The target is GTP cyclohydrolase II, possibly a single domain of it: MSFTRIIDSFKNEYRWLSNFWVYDEKTGMTVEHHYQAAKATNAEDYSRILMAPNPYEAKKLGGQIVCRSDWNDVKLVLMEYFVKEKFIWNAQLAAKLKATSDALLVEGNTWGDKFWGVCDGEGQNHLGKILMRVRDEFL

The starting design is a 63-residue minibinder: MTEALKNMTREQRRELYRLVRKAKREGKSYVELFQLVQSYFKEHGLPGFSIDTFLEVMARIRQ

Folding the sequences together gives this model.
Amino acid sequence: MSFTRIIDSFKNEYRWLSNFWVYDEKTGMTVEHHYQAAKATNAEDYSRILMAPNPYEAKKLGGQIVCRSDWNDVKLVLMEYFVKEKFIWNAQLAAKLKATSDALLVEGNTWGDKFWGVCDGEGQNHLGKILMRVRDEFL
Amino acid sequence: MTEALKNMTREQRRELYRLVRKAKREGKSYVELFQLVQSYFKEHGLPGFSIDTFLEVMARIRQ
């Protein structure tokens, strides 16, 4: 696999790649809201997380609710769906993602997430893989 | 397709998708869209509504 460059931090000019990016200013909606809400086993928890005032509160609530028992089986598919929706329905964001061309996208982090990203040089980088799949296969 | 959607008639699915597409075009929030689908299932006595059912409806109306 060949990449012309690496984007390994979803900060500053690449902040819009983050799941915490508000992509609907009317509602404050983020991918994080959708991801955390999808853990819910009932309508009340689902709605409460979607209505969180920011993605940090959505994440906090998602850690407090009773999580669906099959979460580890579905979280990858659901994350891909939510990330895809963020980009295919928002033309400006879609254009920015396409403009990364064939760059390697890596969610570098300092908080230890080695499933979705890379920390201390280690990780599966599932979020980066999803972003590149959306860019290359759906845009 | 989830069992909940498979158990609907084709006409019920078409009507539900139309209602949700219309509400989405009108700028309804995701919570309002969720409540719309949930209410449709309740009002028509349709079993098996879940969050996954709603997410599948949202995926289907994209097409």

The site on the target is mostly helical. His34, Ala43, Tyr46, Leu50 and Met51 face the binder's third helix. The binder's fourth helix and C-terminal loop run past the target's Ala40, Tyr46 and Arg68 and along a stretch bearing Tyr81, Phe82, Lys84, Glu85 and Trp89. All structures here are computed, and every effect on binding is a prediction drawn from them. Each step makes one substitution in the template, the best design so far.

Step 1 is R62L, in the binder's C-terminal loop. Arg62 forms a salt bridge with the target's Glu85 and rests on Trp89, but also lies near the like charge of Lys84. For R62L, the model expects binding to hold. Leucine contacts the target's Tyr81, Ile88 and Trp89, while the binder's Lys24 reaches Trp89 and its Tyr30 hydrogen-bonds to Glu85. These gains may simply offset the lost salt bridge. The template is unchanged.

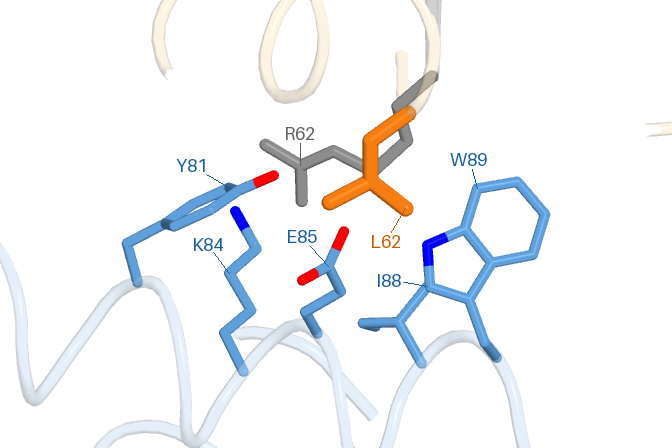
R62L with the target's Tyr81, Lys84, Glu85, Ile88 and Trp89; in all close-ups the old side chain is gray, the new one orange and the target's residues blue. The close-ups each come from a single predicted structure, whose polar contacts are dashed; only those that persist from model to model count as bonds in the text.

Step 2, L55F, alters a fourth-helix leucine that sits against the target's Phe82. Introduced into the binder, L55F gives a predicted affinity that is severely compromised. The model cannot place the variant reliably, so its contacts are unknown. A rigid ring may not fit where the branched leucine does, and Leu55 stays.

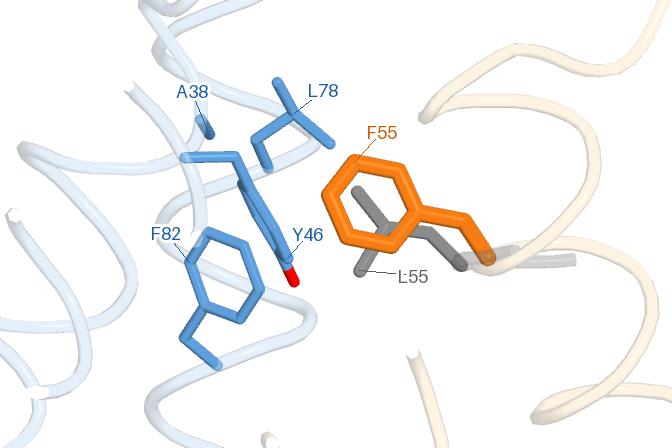
L55F with the target's Ala38, Tyr46, Leu78 and Phe82.

Step 3 is M58W, further along that helix, where Met58 only grazes the target's Tyr81. By the model's estimate, M58W probably impairs binding greatly. No dependable complex emerges, and the substitution is dropped. A light contact need not mean spare room, and the indole may be too bulky here.

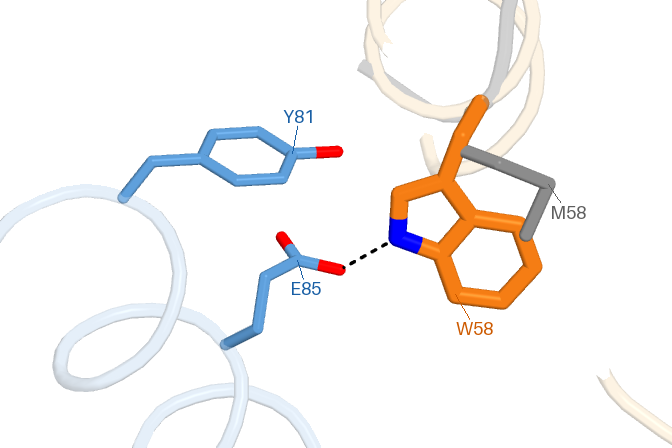
M58W with the target's Tyr81 and Glu85.

Step 4, Y30T, moves to the third helix, where Tyr30 leans on the target's His34. It would seem that Y30T leaves predicted affinity for the target higher. Threonine keeps the His34 contact and adds one with the target's Leu50. A compact side chain with a methyl group plausibly lets this end of the helix sit more snugly. The Y30T design becomes the template.

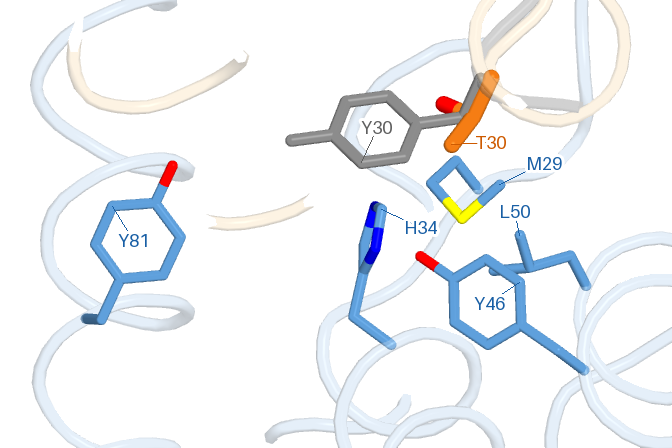
Y30T with the target's Met29, His34, Tyr46, Leu50 and Tyr81.

Step 5, L55M, returns to the leucine beside the target's Phe82. There is reason to expect that L55M makes binding to the target much weaker. The variant finds no convincing position and is set aside. Methionine is as nonpolar as the position seems to need and close to leucine in size, so together with L55F this suggests that leucine's branched shape matters.

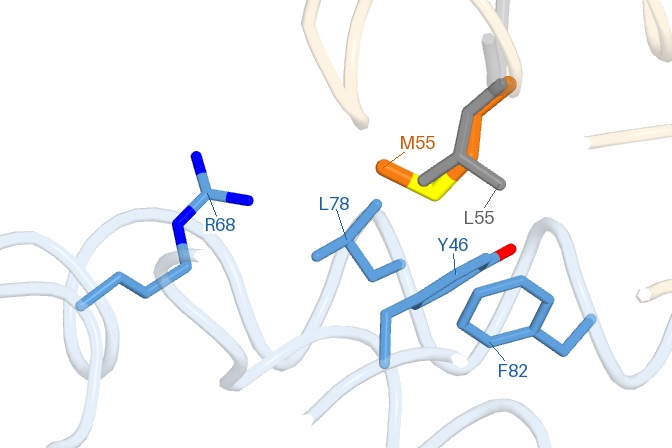
L55M with the target's Tyr46, Arg68, Leu78 and Phe82.

Step 6 is V31S. In the template, Val31 of the third helix nestles against the target's Ser47, Leu50 and Met51. For V31S, the model expects binding to fall sharply. It no longer settles on a bound arrangement. Serine offers less nonpolar surface and brings a hydroxyl to a largely greasy patch, and either could be responsible. Val31 is retained.

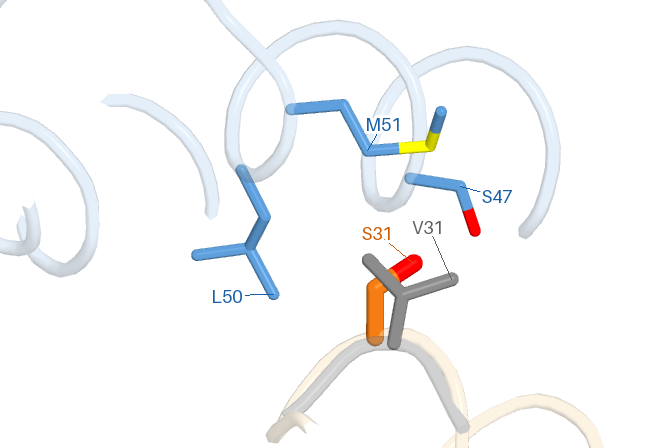
V31S with the target's Ser47, Leu50 and Met51.

Step 7, F34Y, adds a hydroxyl to the third-helix ring that lies against the target's Ala43 and Tyr46. Introduced into the binder, F34Y gives a computed affinity that is badly compromised. How the variant would dock is unclear, and it is not kept. The tip of the ring may have neither space nor a hydrogen-bonding partner for the added group.

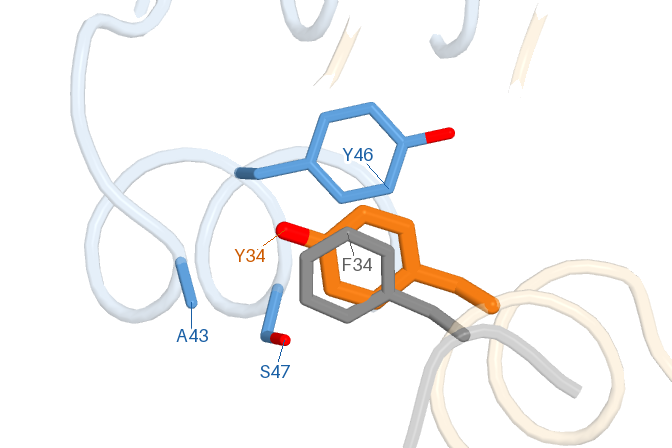
F34Y with the target's Ala43, Tyr46 and Ser47.

Step 8, F34W, puts a double ring in place of the same phenylalanine, next to the target's Ala43 and Tyr46. In the prediction, F34W probably impairs binding severely. There is again no trustworthy complex to inspect. Both larger aromatics fare poorly, which points to a tight limit on size, and Phe34 remains.

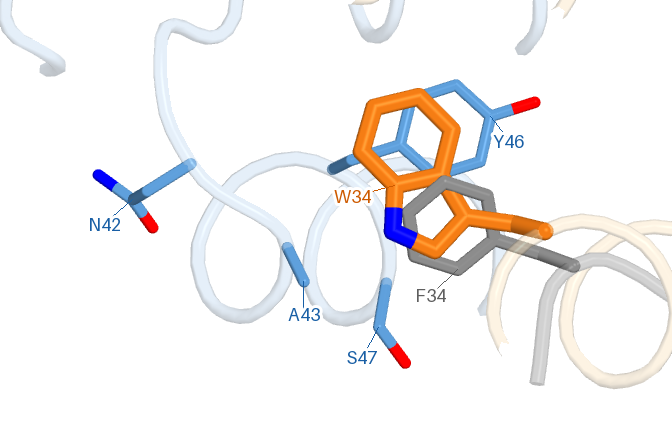
F34W with the target's Asn42, Ala43, Tyr46 and Ser47.

Step 9 is G27F, in the loop between the binder's second and third helices, where Gly27 has no lasting contact with the target. It would seem that G27F leaves predicted affinity far lower. The variant's placement is uncertain, and no lost contact explains the result. Glycine permits backbone angles that strain other residues, so the loop may need it to turn. The template keeps it.

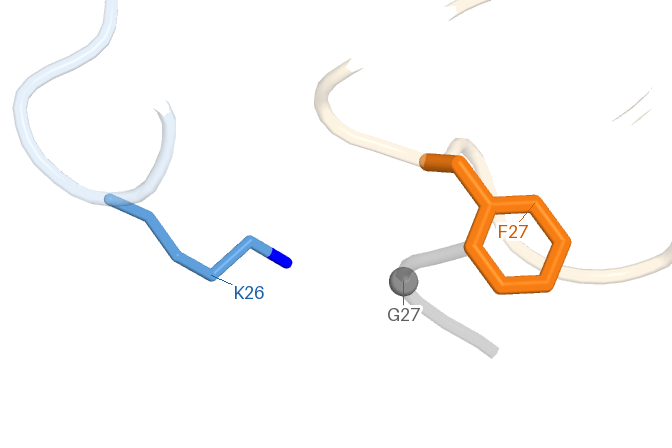
G27F, with the variant laid onto the earlier design's pose, and the target's Lys26.

Step 10, V31A, trims the valine that meets the target's Ser47, Leu50 and Met51. There is reason to expect that V31A makes binding far weaker. The model offers no firm binding mode, and the substitution is discarded. Alanine has no hydroxyl, so the likely problem it shares with serine is the loss of valine's nonpolar bulk.

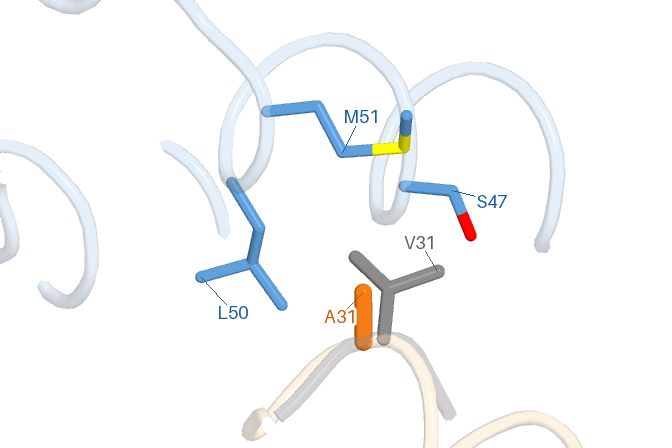
V31A with the target's Ser47, Leu50 and Met51.

Step 11 is T30E, replacing the threonine that touches the target's His34 and Leu50. For T30E, the model expects binding to fall. Glutamate touches the same residues, so the contacts alone do not explain the drop. A carboxylate beside a leucine may lose hydration without gaining a partner, and like tyrosine, glutamate is longer than threonine. Thr30 stays.

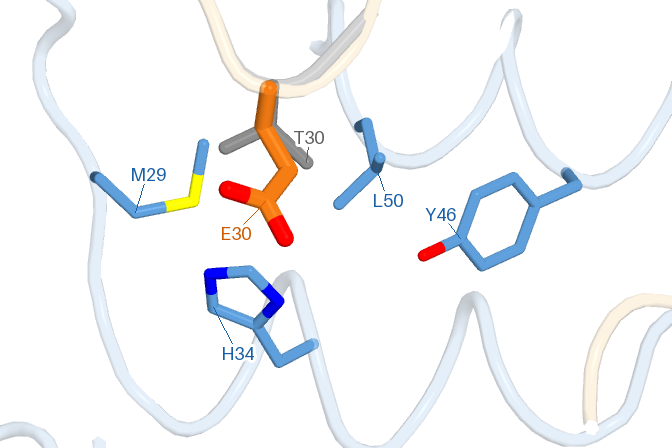
T30E with the target's Met29, His34, Tyr46 and Leu50.

Step 12, D52W, changes the fourth-helix aspartate that forms a salt bridge with the target's Arg68. Introduced into the binder, D52W gives a modeled affinity that is heavily compromised. No reliable docking results, and the template is unchanged. Tryptophan removes the charge and adds much bulk, and this one variant cannot say which matters more.

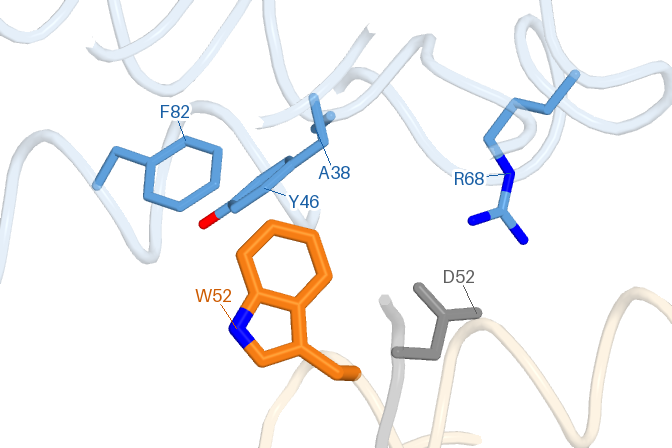
D52W with the target's Ala38, Tyr46, Arg68 and Phe82.

Step 13, F34I, exchanges the ring against the target's Ala43 and Tyr46 for a branched aliphatic side chain. According to the model, F34I probably impairs binding a great deal. The variant lacks a well-defined place on the target and is not carried forward. Nonpolar character is apparently insufficient here, and a flat ring may be what fits.

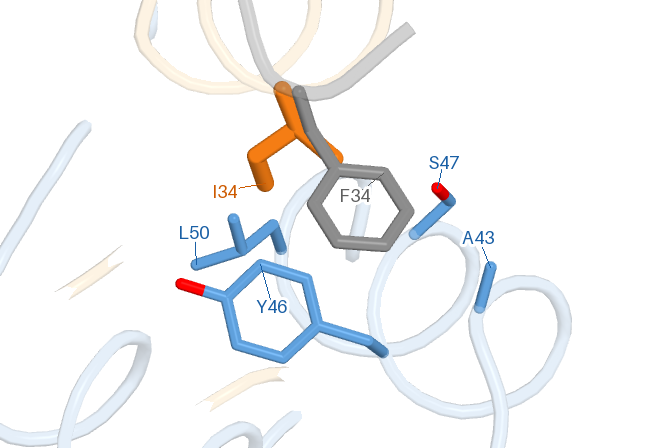
F34I with the target's Ala43, Tyr46, Ser47 and Leu50.

Step 14 is R62L, now in the template carrying Thr30. Here Arg62 lies against the target's Glu85 and Trp89 and forms a salt bridge with Glu85. It would seem that R62L leaves predicted affinity for the target much higher. Leucine fits among the target's Lys84, Glu85, Ile88 and Trp89, and the binder's Ile51 gains a contact with the target's Asn42. Ile88, Trp89 and the carbon stems of the charged residues plausibly make a good seat for a nonpolar side chain.

The same substitution is neutral in step 1, and the two backgrounds differ only at binder position 30. Threonine there may let the binder sit so that leucine's packing outweighs the lost salt bridge, though the contacts do not establish this. Y30T/R62L becomes the template.

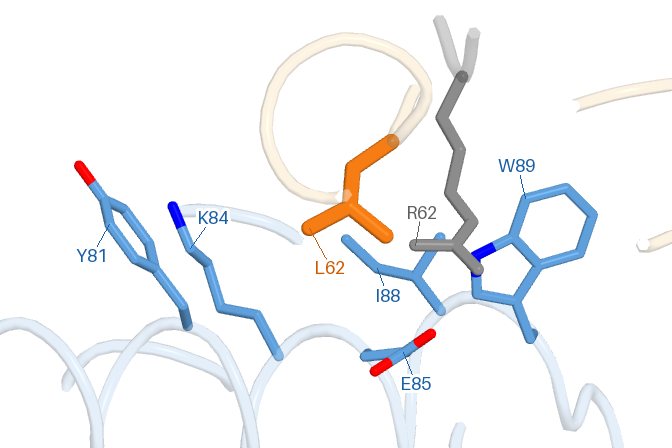
R62L with the target's Tyr81, Lys84, Glu85, Ile88 and Trp89.

Step 15, I51V, shortens a fourth-helix isoleucine that contacts the target's Ala40, Asn42 and Tyr46. There is reason to expect that I51V makes binding to the target weaker. Valine holds on to Tyr46 alone, although the binder's Leu55 picks up the target's Ala38. Isoleucine's extra carbon seems necessary to reach the loop bearing Ala40 and Asn42, so Ile51 is kept.

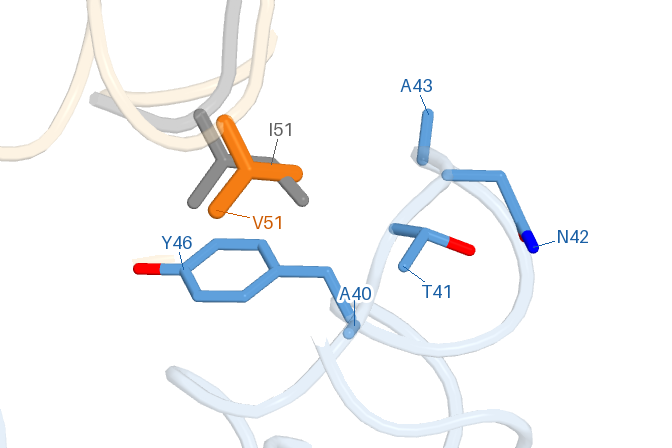
I51V with the target's Ala40, Thr41, Asn42, Ala43 and Tyr46.

Step 16 is K24W, in the second helix. In this template, Lys24 forms a salt bridge with the target's Glu85 and lies along Trp89. For K24W, the model expects binding to fall steeply. It cannot position the variant with any assurance. With Arg62 gone, Lys24 supplies the salt bridge to Glu85, which a bulky, uncharged indole cannot do. That may explain the loss, and the lysine stays.

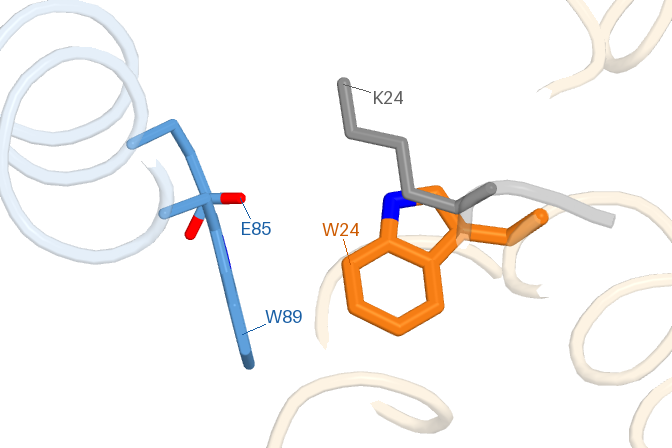
K24W with the target's Glu85 and Trp89.

Step 17, F34H, puts a smaller, polar ring where phenylalanine meets the target's Ala43 and Tyr46. Introduced into the binder, F34H gives a predicted affinity that is compromised. Histidine does preserve both contacts, consistent with a position that accepts a flat ring no larger than phenylalanine's but prefers it nonpolar. Tyrosine, tryptophan and isoleucine were tried in an earlier template, so comparison with them is loose. Phe34 is retained.

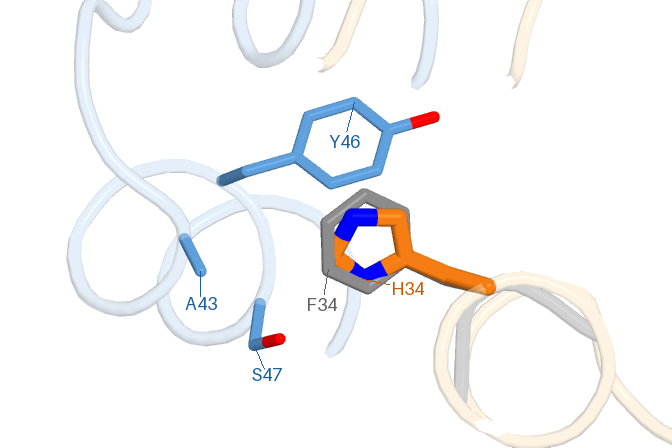
F34H with the target's Ala43, Tyr46 and Ser47.

Step 18, A59M, lengthens a fourth-helix alanine that rests on the target's Tyr81. As modeled, A59M probably makes no appreciable difference to binding. Methionine touches the same tyrosine and finds no further partner, so its extra length may point toward solvent. The template keeps Ala59.

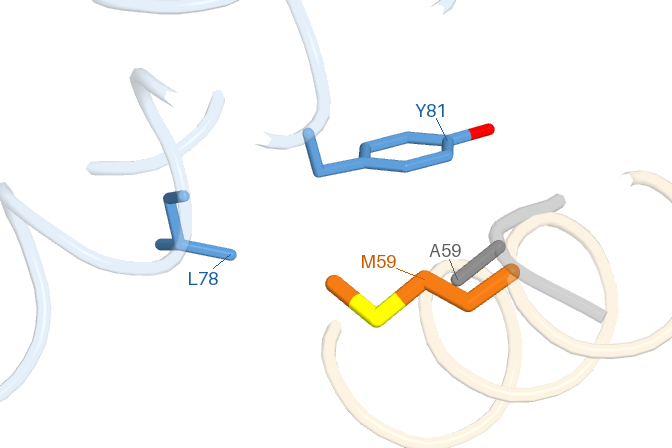
A59M with the target's Leu78 and Tyr81.

The best design overall is Y30T/R62L, which has a confidently modeled interface and is predicted to bind far better than the starting design: MTEALKNMTREQRRELYRLVRKAKREGKSTVELFQLVQSYFKEHGLPGFSIDTFLEVMARILQ

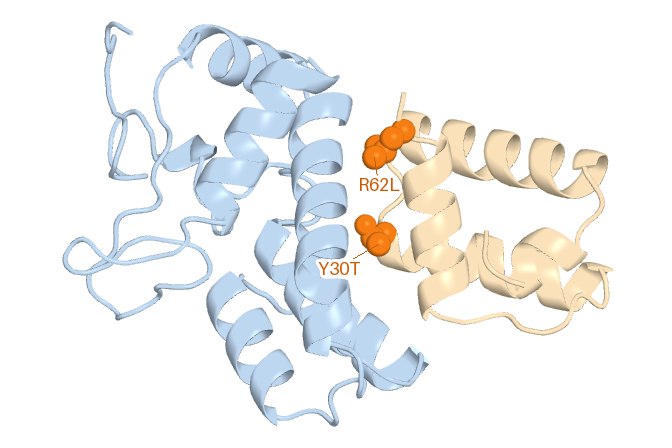
The whole final complex, with the target in pale blue, the binder in pale orange and the side chains that differ from the start as orange spheres.

The predictions favor a binder that covers this target's nonpolar patches with closely fitted side chains. On the third helix, that means a compact threonine at position 30 for the target's His34 and Leu50, valine rather than anything smaller at 31 for Leu50 and Met51, and phenylalanine at 34 for Ala43 and Tyr46. On the fourth helix, it means isoleucine at 51 to reach the target's Ala40, Asn42 and Tyr46, and leucine at 55 for Phe82. Position 59 accepts either alanine or methionine. Leucine at 62 suits the target's Ile88 and Trp89, though its predicted benefit appears only alongside Thr30.

The favored design also keeps its salt bridges, from binder Asp52 to target Arg68 and from binder Lys24 to target Glu85, although only tryptophan was tried in their place. The binder's Phe54 against Tyr46, and its Arg25 and Ile61 against Trp89, complete the interface but remain untested.

The predictions argue against introducing large aromatics at binder positions 24, 27, 52, 55 and 58, a negative charge at 30, and shorter side chains at 31 and 51. Even substitutions that look conservative, such as F34Y and L55M, are expected to be very costly.